# Design review of a minibinder against a NusB/RsmB/TIM44 domain-containing protein

This site asked a binder to cover a patch of aliphatic and aromatic side chains while also accommodating the acidic and basic residues around it. It lay mostly on the helices of the target, a NusB/RsmB/TIM44 domain-containing protein from Erysipelotrichales.

Target sequence, possibly one domain of the protein: MDRHTEREKSMICLYQELLTHRDLTTIVEDIYLNPLNEVSDFSKTLIFHSVANKERFIGYINNVLDDWTFDRLGYIEQAILLIACTEFDVQMAAAPVIIDEAILLAKKYGDEKAYKLINGVLDRL

Starting minibinder, 71 residues: MREELEREFVRLVRRGEEPEEILERFLEKLGSLEKLMEFAFWLQRRANAAGDDEVLVAAFKVHRLAERRRQ

The two are predicted to dock like this:
């Protein structure tokens, strides 16, 4: 599984957690179709670090949003931003890679409004 | 039931129907945005398990459009 696909599945996991508040381990095993201990450390970090640090990351995101707050974003936008925050916080990739990958997900799953917002937020973090 | 609705959803996606048009058809069939969002979420999980990226993305877009209409 390549890093782009791991980011995509991690985004889907966070989307489901934000929407349903279901048990995170159950969500991960459902989306990855594997027991948690067979899921890569890269994916586990993207997912579990994001949830563990969600409030801190929301603070960063709200600080750079102009007329919006995090909770007013769609669930896709929320999930993408939390993953990107984790990647910055843990230094999992170079900043241009983090931003480019987030924009790819926003283009695939969202619309023009979504990826422009994601780009604007991540440029200011 | 849901399996029959799933087959129709997949058929529309393969035909290249726009997510907004799929939303309108399924909103009429299911009777509410809430039921449509529940169906779309169920379908996301099934499409992921099947490795069906095209249907997965379409189910996400339909769910997102329904979410926006509820706001």
């Amino acid at each position: 599984m390549d890093r782009h696909t791991e980011r995509e599945k991690s985004m889907i996991c966070l989307y489901q957690e934000l929407l349903t508040h279901r048990d995170l381990t159950t969500i991960v095993e459902d989306i990855y179709l594997n027991p948690l201990n067979e899921v890569s450390d890269f994916s586990k970090t993207l997912i579990f670090h994001s949830v563990a640090n969600k409030e801190r990351f929301i603070g960063y995101i709200n600080n750079v949003l102009d007329d919006w707050t995090f909770d007013r974003l769609g669930y896709i936008e929320q999930a993408i931003l939390l993953i990107a925050c984790t990647e910055f916080d843990v230094q999992m990739a170079a900043a241009p890679v983090i931003i480019d990958e987030a924009i790819l997900l926003a283009k695939k799953y969202g619309d023009e409004k979504a990826y422009k917002l994601i780009n604007g937020v991540l440029d200011r973090l | 039931m849901r399996e029959e609705l799933e087959r129709e959803f997949v058929r529309l996606v393969r035909r290249g129907e726009e997510p907004e048009e799929i939303l309108e058809r399924f909103l009429e069939k299911l009777g509410s945005l809430e039921k449509l969002m529940e169906f779309a979420f169920w379908l996301q999980r099934r499409a992921n398990a099947a490795g069906d990226d095209e249907v997965l993305v379409a189910a996400f877009k339909v769910h997102r459009l329904a979410e926006r209409r509820r706001q």

The binder faced the target with helices 3 and 4. Each mutant was made from the best design so far and compared with it. All structures and binding effects described here came from computation, and none was measured.

1. The first mutant changed Q to F at position 44, N to R at position 48 and H to F at position 63, and it came out far behind in the prediction. Binder Q44 and H63 had hydrogen-bonded to target Y15, and binder N48 to target K9 and the backbone of I31. The mutant could not be placed reliably on the target. Losing those polar contacts may have mattered, but no single change could be blamed.

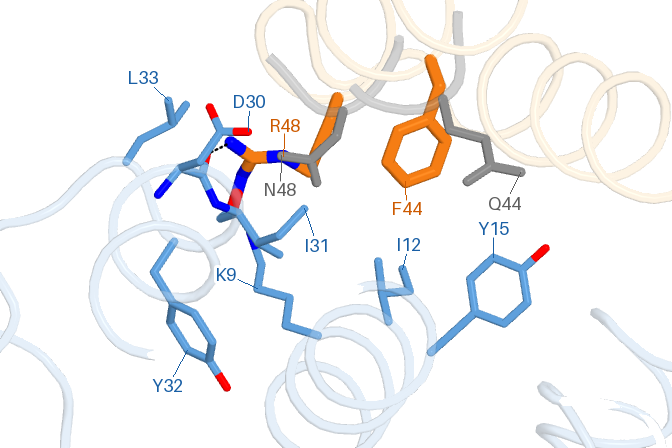
N to R at position 48 and Q to F at position 44, with old side chains gray, new ones orange, and target residues including K9, Y15 and I31 blue. Only one of the repeated predictions is pictured each time, with dashes for its possible hydrogen bonds; only those that persist from model to model count as bonds in the text.

2. Changing V to I at position 57 made the modelled interaction much weaker. This helix 4 valine had rested against target K108 and Y109, and with isoleucine no dependable binding arrangement emerged. Isoleucine is only one carbon larger, which suggested little room for a longer branched side chain.

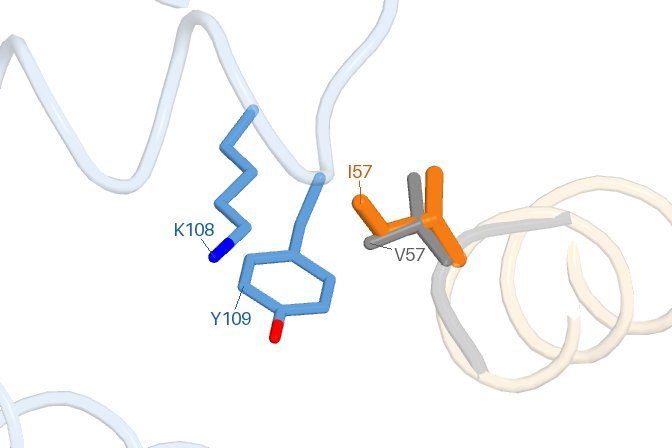
V to I at position 57, beside target K108 and Y109.

3. A mutant combining A to V at position 49, R to L at position 64 and E to I at position 67 scored far below the start. Binder R64 had formed salt bridges with target E77 and D111, binder E67 had lain against target Y75, and binder A49 had only grazed target L33. The new complex was too uncertain to read, though leucine's inability to pair with acids was one plausible cost.

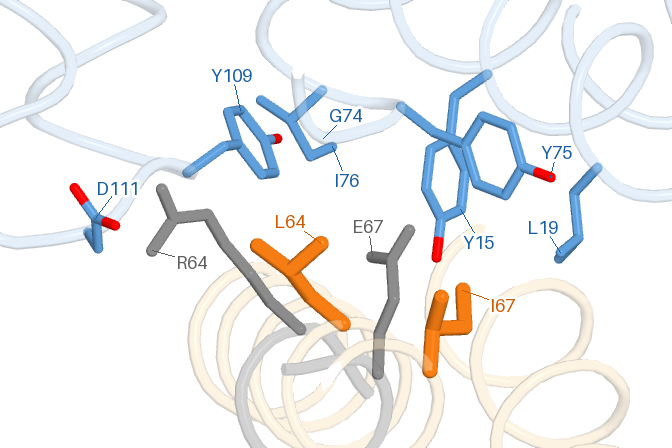
R to L at position 64 and E to I at position 67, with target residues including Y75, Y109 and D111.

4. Together, R to H at position 45, K to W at position 61 and R to E at position 64 were expected to hurt greatly. Binder R45 had paired with target D30, while binder K61 had lightly brushed target K108, Y109 and G110. No trustworthy placement was found. Glutamate at position 64 may have been repelled by the arginine's former acidic partners, but that change was not isolated.

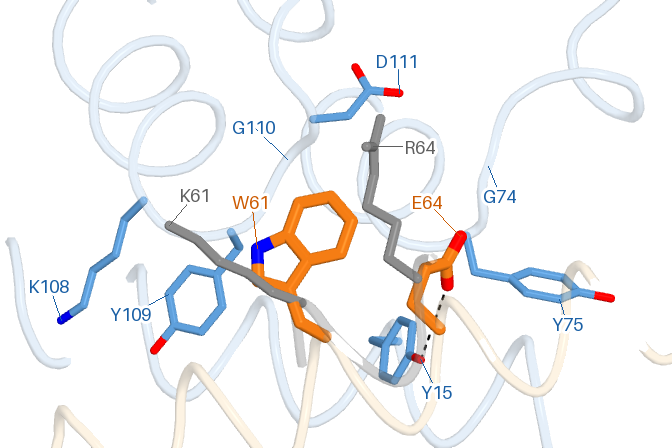
R to E at position 64 and K to W at position 61, with target residues including K108, Y109 and D111.

5. With F to Y at position 41, A to F at position 49 and K to R at position 61, the design fell far behind in the prediction. Binder Y41 kept the packing against target Q16, L19 and T20 and added a hydrogen bond to target R22. Binder R61 hydrogen-bonded to the backbone of target K107 and K108, and binder F49 still scarcely reached target L33. These contacts did not explain the loss.

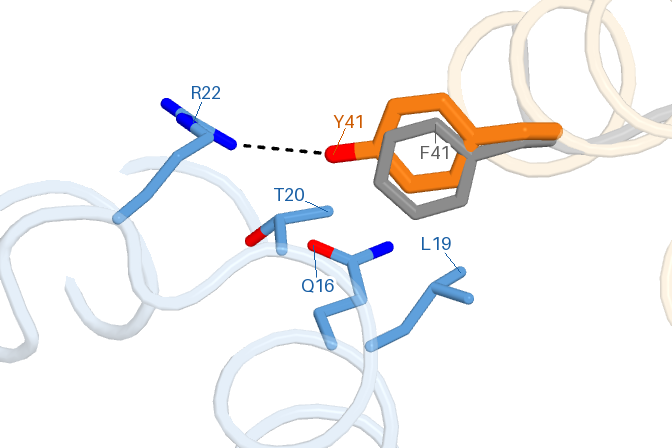
F to Y at position 41, among target Q16, L19, T20 and R22.

6. The changes F to E at position 41, A to N at position 49 and R to A at position 64 left the modelled interaction far weaker. The binder's placement became uncertain. Possible causes included putting a charge where a ring had covered target L19 and removing the arginine that had paired with target E77 and D111.

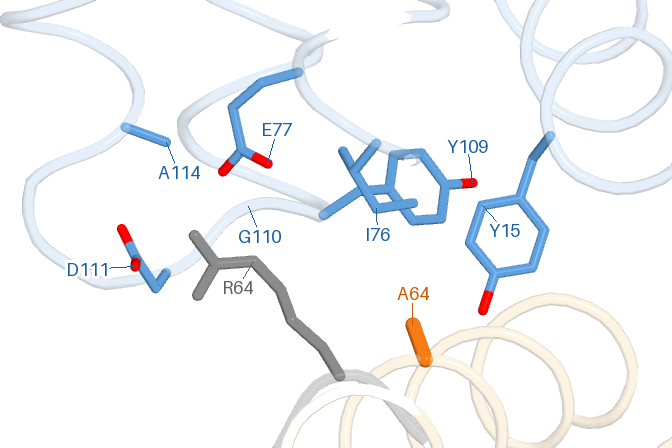
R to A at position 64, with target residues including E77, G110 and D111.

7. Changing H to F at position 63 alone came out ahead in the prediction and was carried forward. Histidine had hydrogen-bonded to target Y15 and touched L19, whereas phenylalanine packed against both, suggesting that a nonpolar ring suited this spot. Binder F41 also gained contact with target Y15, binder R68 with target K113, and binder Q71 with the backbone of target R72. In exchange, binder R64 lost target G110 and D111, and binder E67 lost target Y75. The first mutant had included this same change, so its companions there had probably masked the benefit.

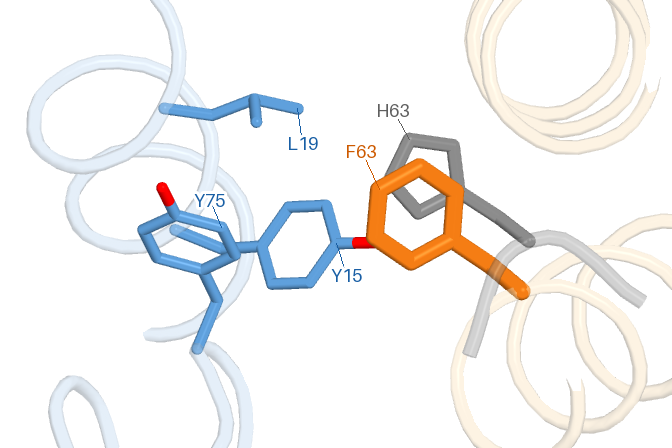
H to F at position 63, beside target Y15, L19 and Y75.

8. A change of K to E at position 35 scored about level with the best design so far and was not kept. Neither side chain at this helix 3 position made lasting contact with the target, which probably explained why the charge reversal was tolerated. New packing of binder R64 on target G74 and binder R68 on target D111 brought no clear advantage.

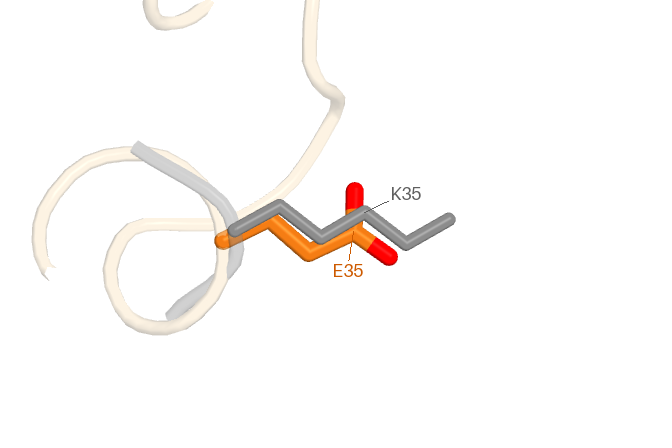
K to E at position 35, with no target residue near enough to draw.

9. The combination of R to K at position 45, N to S at position 48 and R to A at position 64 was expected to hurt severely. No reliable complex was obtained. Lysine kept the charge that had paired with target D30 but had less reach, serine may have been too short to span target K9 and I31, and alanine could not pair with target E77. Any of these could have contributed.

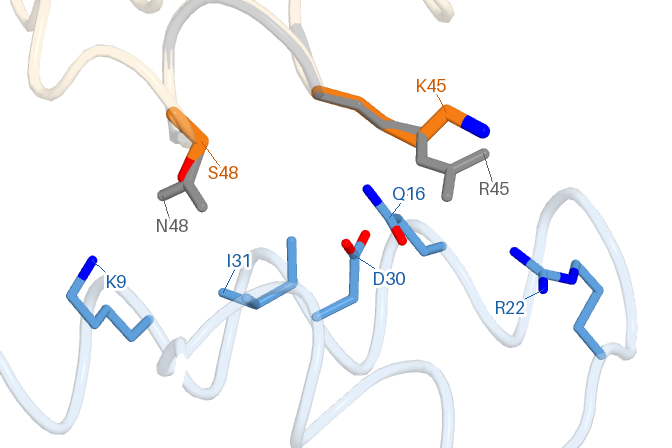
N to S at position 48 and R to K at position 45, overlaid on the earlier design's pose near target K9, D30 and I31.

10. After a change of F to M at position 63, the modelled interaction got weaker. Methionine only skimmed target Y15 and L19, where phenylalanine had packed, and binder F41 lost its contact with target Y15. A flexible nonpolar chain apparently covered this surface less well than a flat ring.

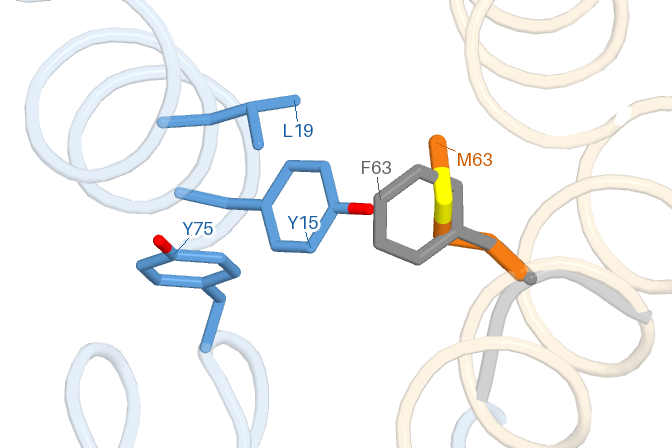
F to M at position 63, beside target Y15, L19 and Y75.

11. Changing F to Q at position 60, R to M at position 64 and R to Y at position 68 put the mutant far behind in the prediction. Binder F60 had nestled among target I12, Y15, I76 and Y109. Both arginines had paired with target E77, and binder R68 also with target D111. The mutant had no convincing placement, perhaps because it gave up central hydrophobic packing and charge pairing at once.

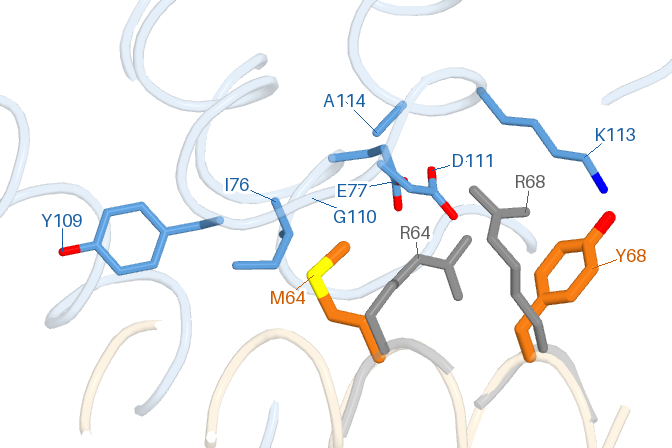
R to Y at position 68 and R to M at position 64, overlaid on the earlier design's pose near target E77, D111 and K113.

12. A mutant with L to A at position 12, V to P at position 57 and R to A at position 70 scored above the best design so far, and all three changes were kept. Proline lay against target K108 and Y109 as valine had, while binder positions 12 and 70 had no persistent target contact before or after. Binder K61 gained packing on target Y109, although binder F41 lost packing on target Y15 and T20, and binder Q44 on target Y15. Proline's compact ring may have suited the early part of helix 4, but its contribution was not isolated.

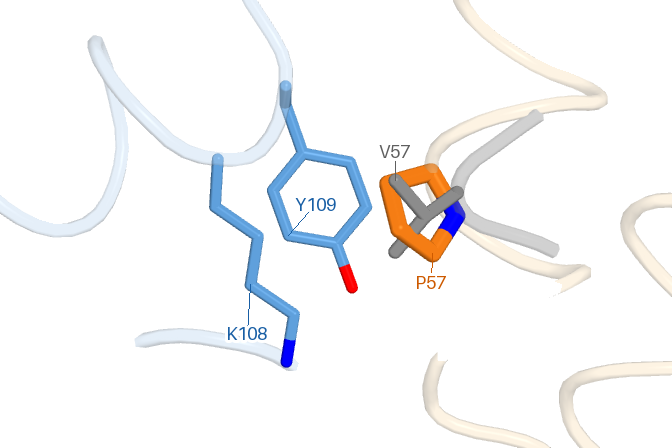
V to P at position 57, beside target K108 and Y109.

13. On its own, F to M at position 60 was expected to hurt a great deal. Methionine still met target I12, Y15 and Y109 but no longer I76, and binder L56 lost its packing on target Y109. A salt bridge gained between binder R64 and target E77 did not compensate. The hydrophobic centre seemed to need the breadth of the ring.

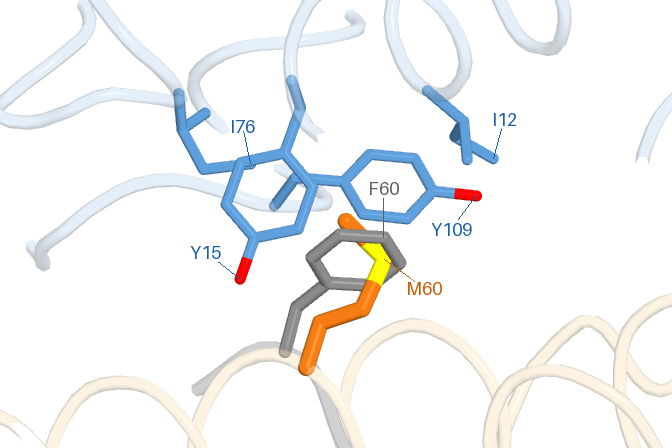
F to M at position 60, among target I12, Y15, I76 and Y109.

14. With F to Y at position 63, the mutant scored far below the best design so far. Either ring packed against target L19, and binder R64 gained a salt bridge to target E77, so the contacts gave no clear reason. One possibility was that the added hydroxyl had to shed water without finding a partner.

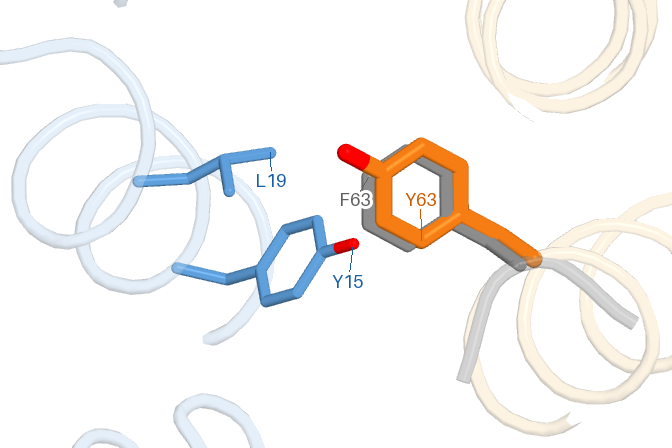
F to Y at position 63, beside target Y15 and L19.

15. The changes F to Y at position 41, D to L at position 53 and E to G at position 67 made the modelled interaction much weaker. Binder F41 had covered target Q16 and L19, binder D53 had reached from a loop to pair with target K108, and binder E67 had hardly met target Y75. The mutant's placement was unresolved. The lost charge, the added hydroxyl or a helix-loosening glycine could each have played a part.

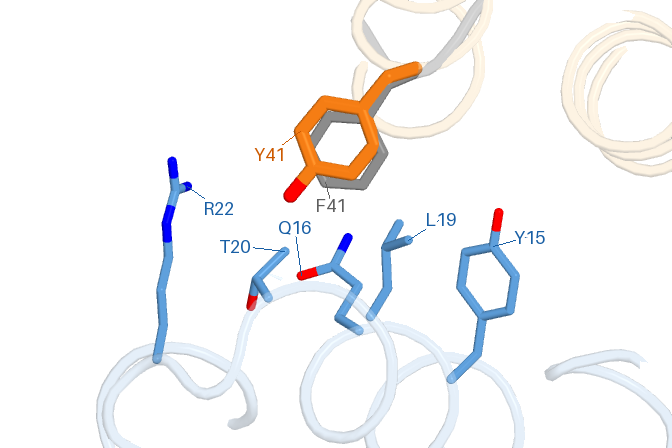
F to Y at position 41, overlaid on the earlier design's pose near target Q16, L19, T20 and R22.

16. Changing L to I at position 56 came out far behind in the prediction. Both isomers touched target Y109, but binder N48 lost its hydrogen bond to target K9, and binder D53 moved away from both its partner, target K108, and the like-charged target E8. Binder F41 and Q44 meanwhile regained packing on target Y15. Branching closer to the backbone may have shifted the binder at the expense of its polar contacts.

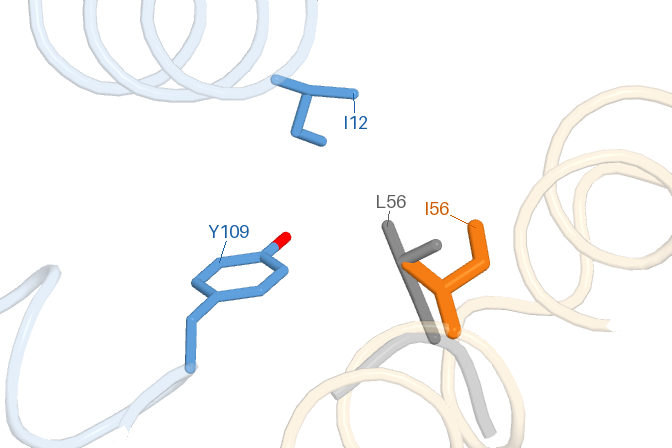
L to I at position 56, beside target I12 and Y109.

17. A mutant carrying R to Q at position 45, P to V at position 57 and A to M at position 70 scored below the best design so far. Glutamine escaped the like charge of target R22 but gave up the salt bridge to target D30 and only grazed target Q16. Valine kept the packing on target K108 and Y109, and methionine made no stable target contact. Binder N48 lost its bond to target K9, and binder K61 its packing on target Y109. Losing either the salt bridge or the proline could have accounted for the result.

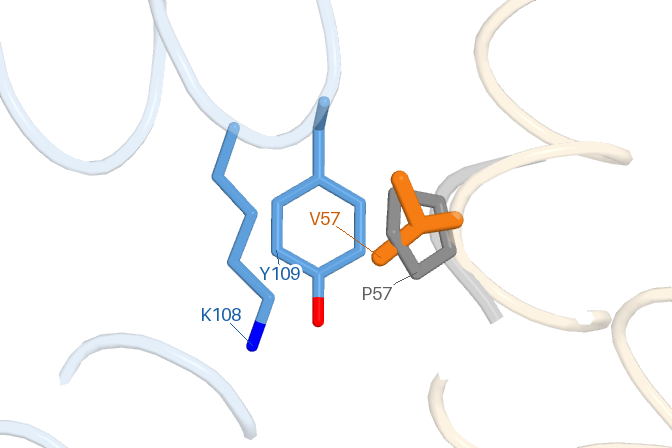
P to V at position 57, beside target K108 and Y109.

The best design overall was mutant 12, which came out far ahead of the start in the prediction and had a confidently modelled interface. It carried L to A at position 12, V to P at position 57, H to F at position 63 and R to A at position 70.

Final sequence: MREELEREFVRAVRRGEEPEEILERFLEKLGSLEKLMEFAFWLQRRANAAGDDEVLPAAFKVFRLAERRAQ

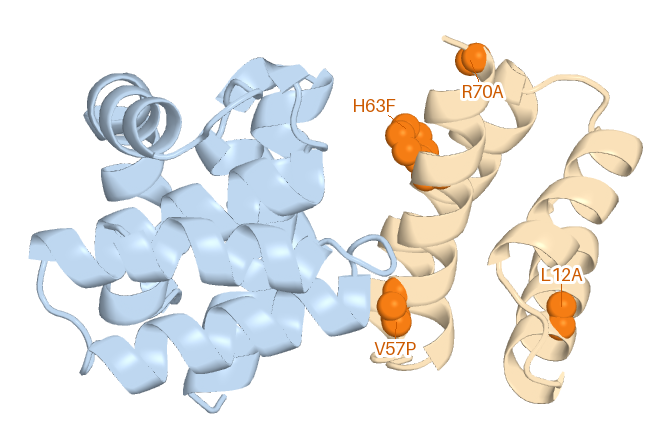
The whole final complex, with the target pale blue, the binder pale orange and the side chains that differ from the start as orange spheres.

The predictions favored a binder with phenylalanine at position 60, against target I12, Y15, I76 and Y109, and at position 63, against target L19. Beside these, they favored leucine at position 56 and a compact residue at position 57, both against target Y109. The best design had proline at 57, though it was only tested alongside other changes.

Around that core, the favored design kept binder F41 on target Q16 and L19, with hydrogen bonds from binder Q44 to target Y15 and from binder N48 to target K9 and I31. Binder R45, D53 and R68 paired with target D30, K108 and D111, respectively. Support for these positions was less direct, because they were only changed in combination. The same held for binder R64, which had no steady contact in the final interface, although every mutant that replaced it fell far behind.

The predictions argued most clearly against methionine at position 60 or 63, tyrosine at 63, and isoleucine at 56 or 57. They favored a close nonpolar fit with the surrounding polar pairs intact, and an extra hydrogen bond or salt bridge did not by itself signal a better design.